# Interface mutations in a minibinder against a CENP-V/GFA domain-containing protein

The binder covers a broad surface of its target, a CENP-V/GFA domain-containing protein, that runs from hydrophobic strand residues across neighbouring loops to a helix and the C-terminal tail. The binder itself has 63 residues in three helices. Every structure and binding outcome described here is computed, not measured.

Target sequence: MVPEGETVEGGCLCGAIRYKLTGPTLYCTQCCCIDCQKATGTGHTTIIGIHRDQLDVAGSPKIYTTHGDTGGRVNRHFCGECGGRLYTSGDLPGPIVMVQAGSLDDPNVVTPSTVIYTKDATQWDRFDPALPAFPAMGKRSPEAQAALDEIKRRPVTTAVM

Starting binder sequence: STEKLYIDILDFMINELKKYDSEAAKILIEKAESTKKNFKESRVLLLDAMNDFFQFIEAVHNQ

In silico complex, binder last:
């Protein structure tokens, strides 16, 4: 975790894009989803969740936009010169951005606390067995389970304006 | 401040949930509003509400 008031730095491989990240960090997770695998060329990525105002970027990343499995845009920011992956933003996360932990100058300033989308994990990618691991997005609270149970009974529609 | 940033996230979640005609969305709005009132030193409560929000949104888009 990056503590409140502490600033750390990172960037792409070639140095054309640099950033400052000011704590506190919300979460750090290892994501095994197919999109994360393809976007990085690895078995998973490690992402740090922060509010977008905690990230100060110098340089001009390129953006690759897709529509994720959860709907809405997913914007992957990367260096157009070297291909270094930097952070992801999107419609569903709203004000939250997900920074690639591997783009930090010192990645050891964070420690993952969970593994998500293990349903997509490759057989050769291994994780600390002490980490909580979830087949999809994460731990299911009673409130989340009740919401999923409602949707199984009837589809949710948009509210009348 | 950190509180301001976390309130901004909670407000975003509440506004997104309000788009849906759903008893689950109403419950999650109440949870997010309660989290705003008790925010001090409560990153854990924010993360809990965020997990519920993302799981709801994922389920709606996959129905």

Binder helix 1 lies against target His51 and Leu92 to Ile96, the following loop pairs with the target's tail, and helix 2 meets target Glu143 and Ala147. Helix 3 reaches from target Leu26 past Met137 to Val156. All mutations are in the binder, and the starting design serves as the first lead.

## 1. p.Ser22Glu

The p.Ser22Glu mutation is predicted to leave binding about the same and is not kept. Ser22 hydrogen-bonds to target Glu150 and touches target Val156, whereas glutamate forms a salt bridge with target Arg154. The binder also loses backbone hydrogen bonds to target Thr157 and Ala159, which may offset that gain.

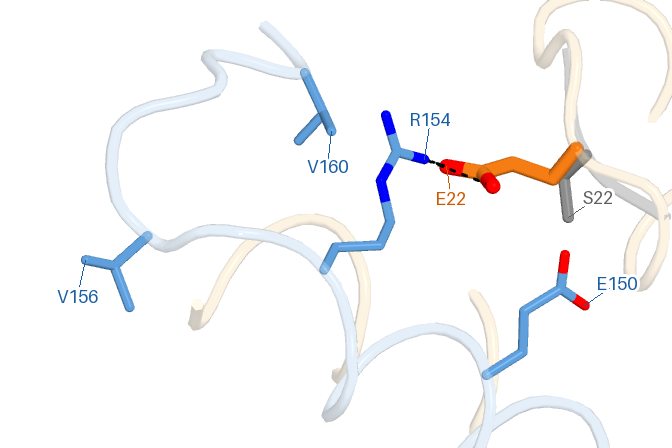
Close-up of p.Ser22Glu, with the old side chain gray, the new one orange, and target Glu150, Arg154 and Val156 blue. These views use one predicted model apiece and draw its polar contacts as dashes; the description keeps to bonds found in a majority of the models.

## 2. p.Asp8Tyr and p.Asp52Met

Together, p.Asp8Tyr and p.Asp52Met are predicted to be very harmful, and both are dropped. In the current lead, Asp8 in helix 1 hydrogen-bonds to target His51, and Asp52 in helix 3 to target Ser141. Losing these bonds may matter, but the mutant cannot be placed reliably on the target.

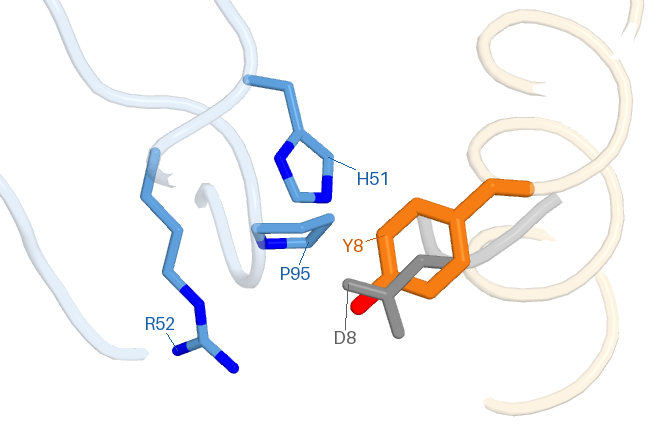
The p.Asp8Tyr site with target His51, Arg52 and Pro95.

## 3. p.Phe53Tyr

The p.Phe53Tyr mutant is predicted to bind better and becomes the current lead. Phe53, in helix 3, only grazes target Leu92, while tyrosine hydrogen-bonds to that residue's backbone. The hydroxyl probably supplies a polar anchor without sacrificing the ring. Binder Ile27 and Leu28 also gain contact with target Glu143.

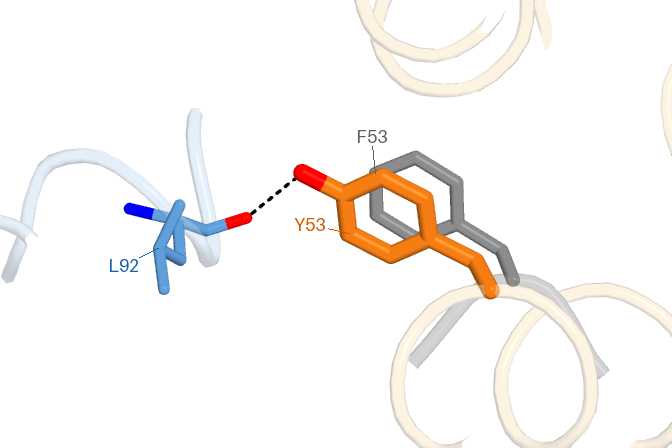
The p.Phe53Tyr site with target Leu92.

## 4. p.Glu16Gln

Introducing p.Glu16Gln is predicted to be harmless but brings no gain, so the current lead stands. Neither side chain at this helix 1 position engages the target consistently, which may explain why removing the charge matters little.

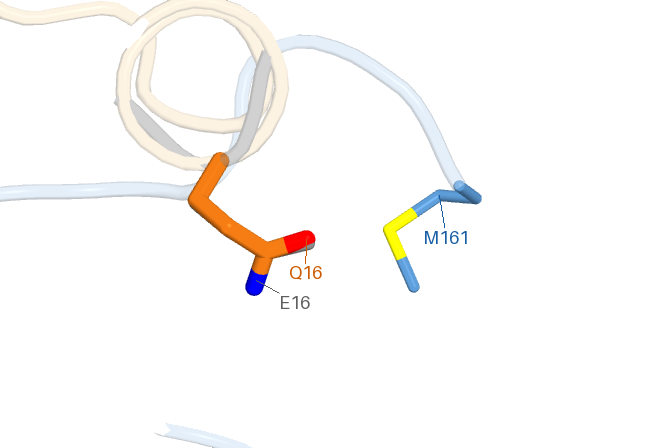
The p.Glu16Gln site with target Met161.

## 5. p.Glu58Tyr

The p.Glu58Tyr mutation is predicted to boost binding and is carried forward. Glu58, in helix 3, hydrogen-bonds to target Tyr117; tyrosine instead rests against target Asp69 and Met137. A broad ring appears to suit this patch better than a carboxylate. Binder Tyr53 also settles against target Leu92, and binder Asn62 bonds to the backbone of target Asp69.

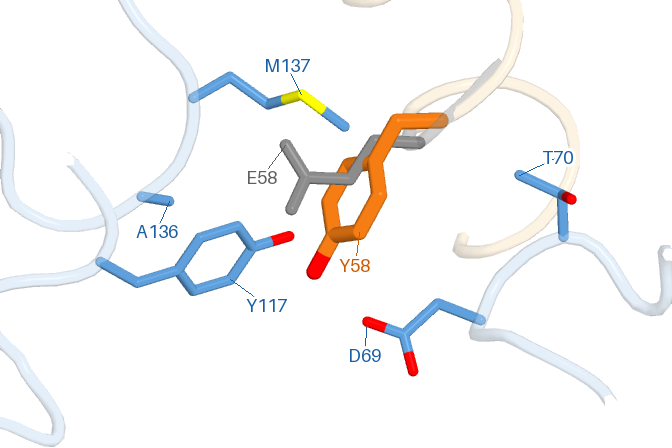
The p.Glu58Tyr site with target Asp69, Tyr117 and Met137.

## 6. p.Phe54Trp and p.Tyr58Glu

The mutant combining p.Phe54Trp and p.Tyr58Glu is predicted to bind worse and is discarded. Position 54 stays against target Leu92 but trades target Pro93 for Met137. Glu58 regains its bond to target Tyr117 and loses contact with target Asp69. Undoing the previous gain plausibly contributes, and the effect of tryptophan alone is unresolved.

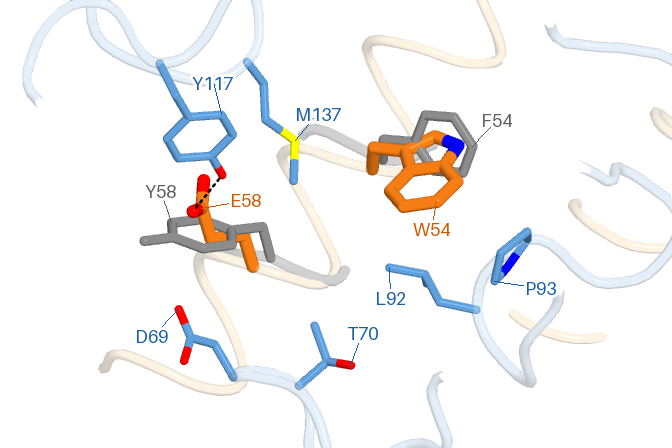
The p.Phe54Trp and p.Tyr58Glu sites with target Asp69, Leu92, Pro93, Tyr117 and Met137.

## 7. p.Lys31Val and p.Ala59Lys

Pairing p.Lys31Val with p.Ala59Lys is predicted to diminish binding, so neither is kept. Lys31, in helix 2, forms a salt bridge with target Glu143, and Ala59 skims target Leu148 and Ile151. Neither replacement holds a stable contact. The binder shifts, gaining a salt bridge from its Asp52 to target Arg140 but losing backbone bonds to target Thr157 and Ala159. Either mutation could be responsible.

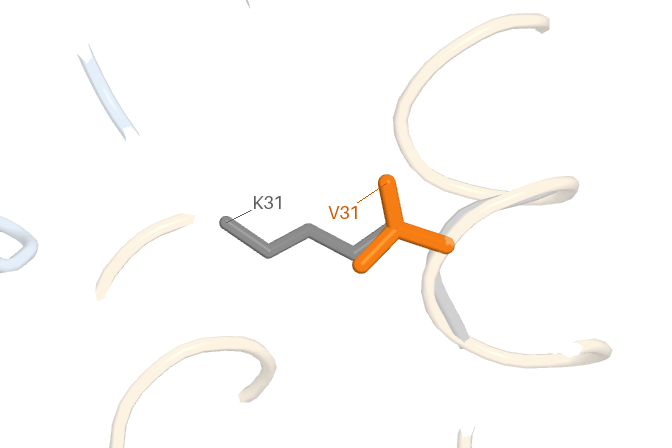
The p.Lys31Val site, with the old binder laid onto the new pose and no target residue near enough to draw.

## 8. p.Asn62Gln

The p.Asn62Gln mutation is predicted to be neutral and is not adopted. Near the end of helix 3, a hydrogen bond to the backbone of target Asp69 gives way to a glancing contact with target Thr70. That bond therefore seems dispensable.

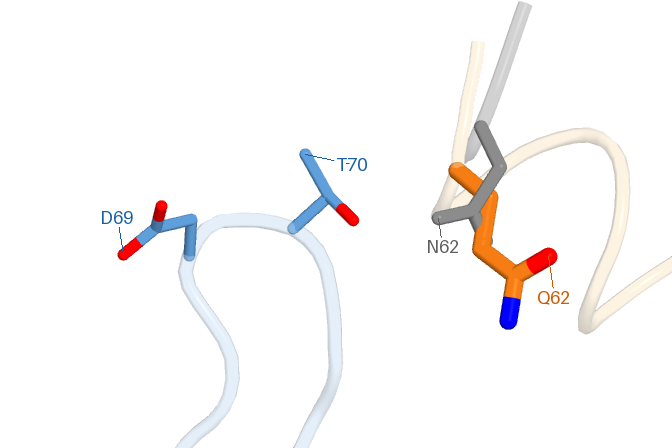
The p.Asn62Gln site with target Asp69 and Thr70.

## 9. p.Ile9Glu, p.Phe12Tyr, p.Asp21Gly and p.Asn62Met

With p.Ile9Glu, p.Phe12Tyr, p.Asp21Gly and p.Asn62Met, the mutant is predicted to bind much worse and is set aside. In the current lead, Ile9 and Phe12 cover target Leu92 to Ile96, while Asp21 and Asn62 bond to the target backbone. No dependable complex emerges for the mutant. Charge on a nonpolar patch or a glycine-loosened loop could be the cause, but neither is tested alone.

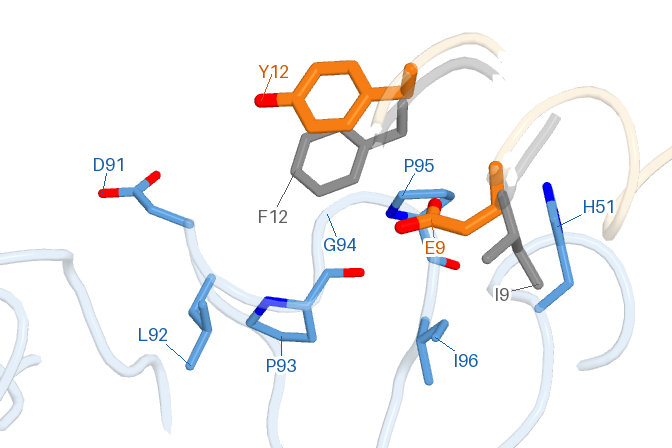
The p.Phe12Tyr and p.Ile9Glu sites, laid onto the earlier pose, with target His51 and Asp91 to Ile96.

## 10. p.Leu5Asn, p.Ala24Pro, p.Leu47Tyr and p.Tyr58Gln

The set p.Leu5Asn, p.Ala24Pro, p.Leu47Tyr and p.Tyr58Gln is predicted to be harmful and is not retained. Position 5 loses target Asp53 and Gln54, and position 47 loses target Leu26. Pro24, lacking an amide hydrogen, gives up a backbone bond to target Glu150. Gln58 adds hydrogen bonds to target Asp69 and Tyr117, which apparently do not make up for the combined losses.

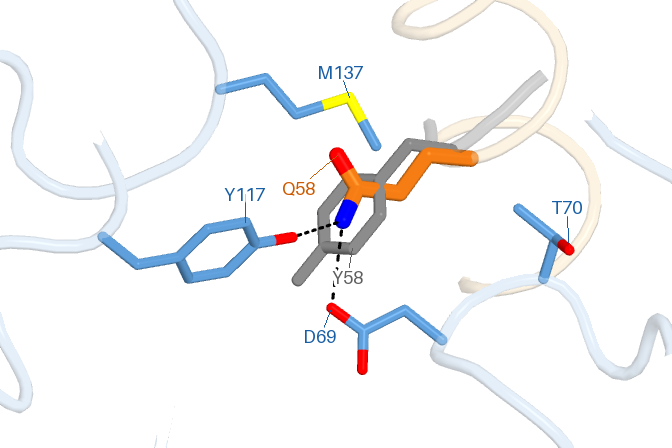
The p.Tyr58Gln site with target Asp69, Thr70, Tyr117 and Met137.

## 11. p.Asp8Ile

The p.Asp8Ile mutation is predicted to diminish binding, so aspartate stays. Isoleucine touches target Pro95 but cannot reproduce the hydrogen bond to target His51, and binder Ile9 loses its own contact with that proline. This suggests that the histidine is best met by a polar partner.

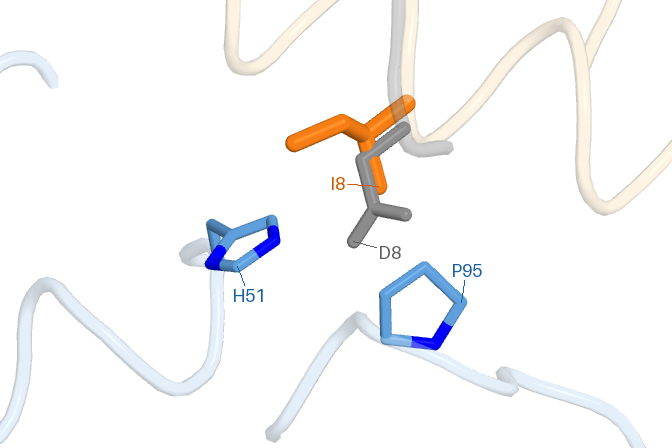
The p.Asp8Ile site with target His51 and Pro95.

## 12. p.Asp21Ser, p.Leu47Ile, p.Phe54Met and p.Gln55His

The set p.Asp21Ser, p.Leu47Ile, p.Phe54Met and p.Gln55His is predicted to be helpful, and all four enter the current lead. Ser21 preserves the backbone pairing with target Thr157. Ile47 keeps target Leu26 but not Tyr27, and Met54 keeps target Leu92 but not Pro93. His55 retains a bond to the backbone of target Gly138 and exchanges target Lys139 and Ala144 for Met137 and Arg140. The ring's fit may help, although no mutation can be credited individually.

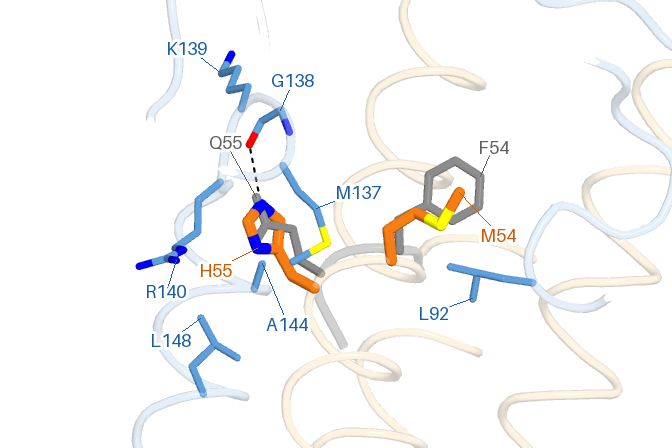
The p.Gln55His and p.Phe54Met sites with target Leu92 and Met137 to Arg140.

## 13. p.Asn62Asp

The p.Asn62Asp mutant is predicted to bind worse and is dropped. Asn62 now only brushes target Asp69, and aspartate makes no lasting contact. Since neutral glutamine is tolerated in an earlier lead, repulsion between the carboxylates is a plausible cause. Binder Leu28 and Lys31 also lose close packing against target Glu143.

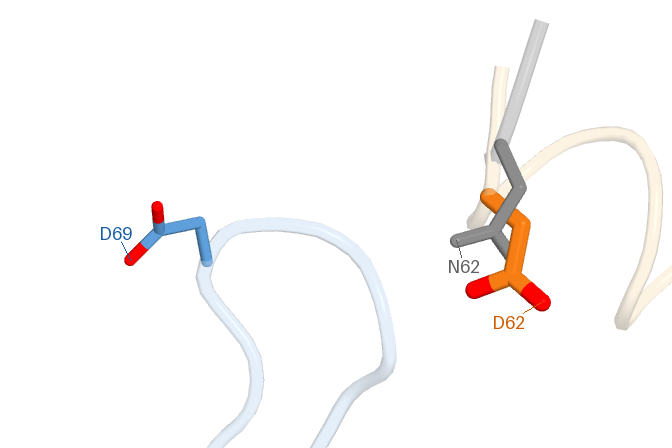
The p.Asn62Asp site with target Asp69.

## 14. p.Asn51Gln, p.Met54Trp, p.Val60Glu and p.Asn62Gln

Combining p.Asn51Gln, p.Met54Trp, p.Val60Glu and p.Asn62Gln is predicted to be harmful, leaving the current lead in place. Along helix 3, Gln51 eases away from target Gly138, and Gln62 from target Asp69. Trp54 meets target Tyr27 instead of Leu92, and binder Tyr53 loses its hydrogen bond. Glu60 leaves target Val156 for target Ile151 and a salt bridge with target Arg154. The disruption around target Leu92 and Val156 may outweigh that bridge.

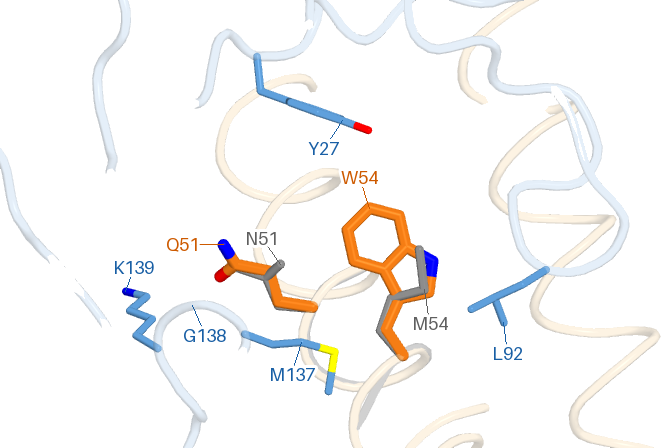
The p.Met54Trp and p.Asn51Gln sites with target Tyr27, Leu92, Gly138 and Lys139.

## 15. p.Gln63Asn

The p.Gln63Asn mutation is predicted to make little difference and is not kept. The terminal Gln63 lies against target Ile151 and Pro155 and bonds to the backbone of target Val156. The shorter asparagine scarcely reaches target Ile151 and Lys152, so the original contacts seem to contribute little.

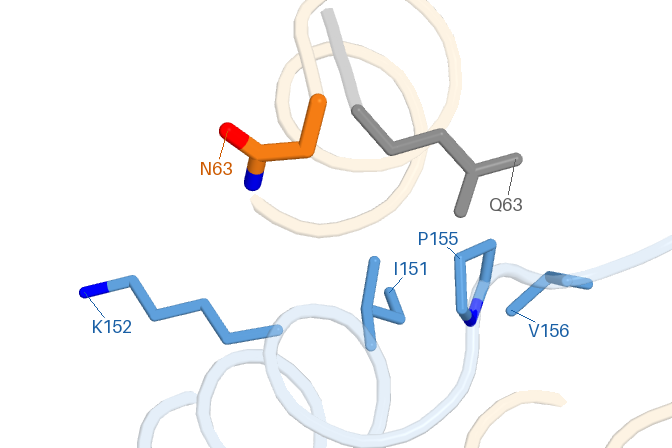
The p.Gln63Asn site with target Ile151, Lys152, Pro155 and Val156.

## 16. p.Leu5Arg and p.Phe39Pro

Together, p.Leu5Arg and p.Phe39Pro are predicted to boost binding, and both are kept. Arg5, in helix 1, touches target His51 and Gln54 just as leucine does, and loop position 39 has no persistent target contact before or after. The contacts do not explain this gain.

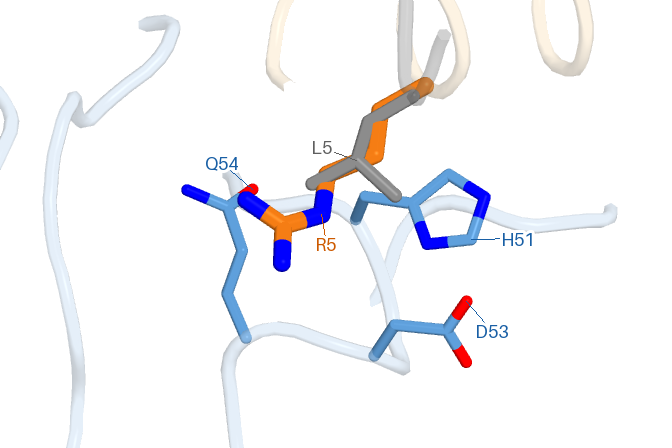
The p.Leu5Arg site with target His51, Asp53 and Gln54.

## Final design and target preferences

Mutant 16 is the best design overall. It has a confidently modelled interface and is predicted to bind far better than the start. It carries p.Leu5Arg, p.Asp21Ser, p.Phe39Pro, p.Leu47Ile, p.Phe53Tyr, p.Phe54Met, p.Gln55His and p.Glu58Tyr.

Final binder sequence: STEKRYIDILDFMINELKKYSSEAAKILIEKAESTKKNPKESRVLLIDAMNDYMHFIYAVHNQ

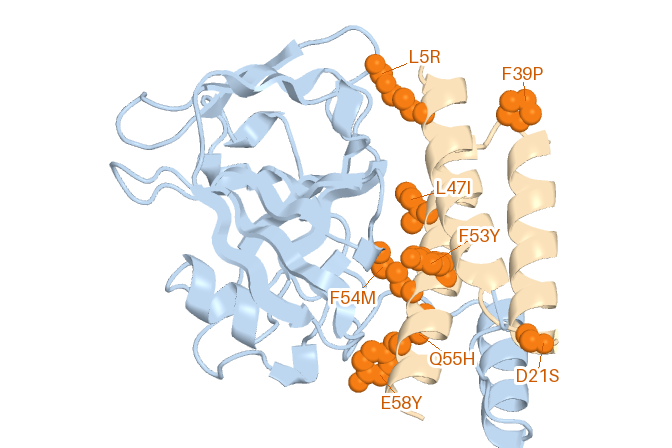
The final complex, with the target pale blue, the binder pale orange and side chains that differ from the start as orange spheres.

The predictions most clearly favor three binder residues, each supported by a single mutation: Tyr53 bonding to the backbone of target Leu92, Tyr58 covering target Asp69 and Met137, and Asp8 bonding to target His51. With less certainty, they favor nonpolar side chains at 9, 12 and 54 over target Leu92 to Ile96, valine at 60 against target Val156, histidine at 55 beside target Met137, and lysine at 31 opposite target Glu143. Backbone pairing of binder residues 19 and 21 with the target's tail persists in the best design, and Arg5 and Pro39 are favored as a pair.

The predictions argue against isoleucine at 8 and aspartate at 62. Tryptophan at 54 and glutamate at 9 or 60 also merit caution, although they appear only alongside other mutations.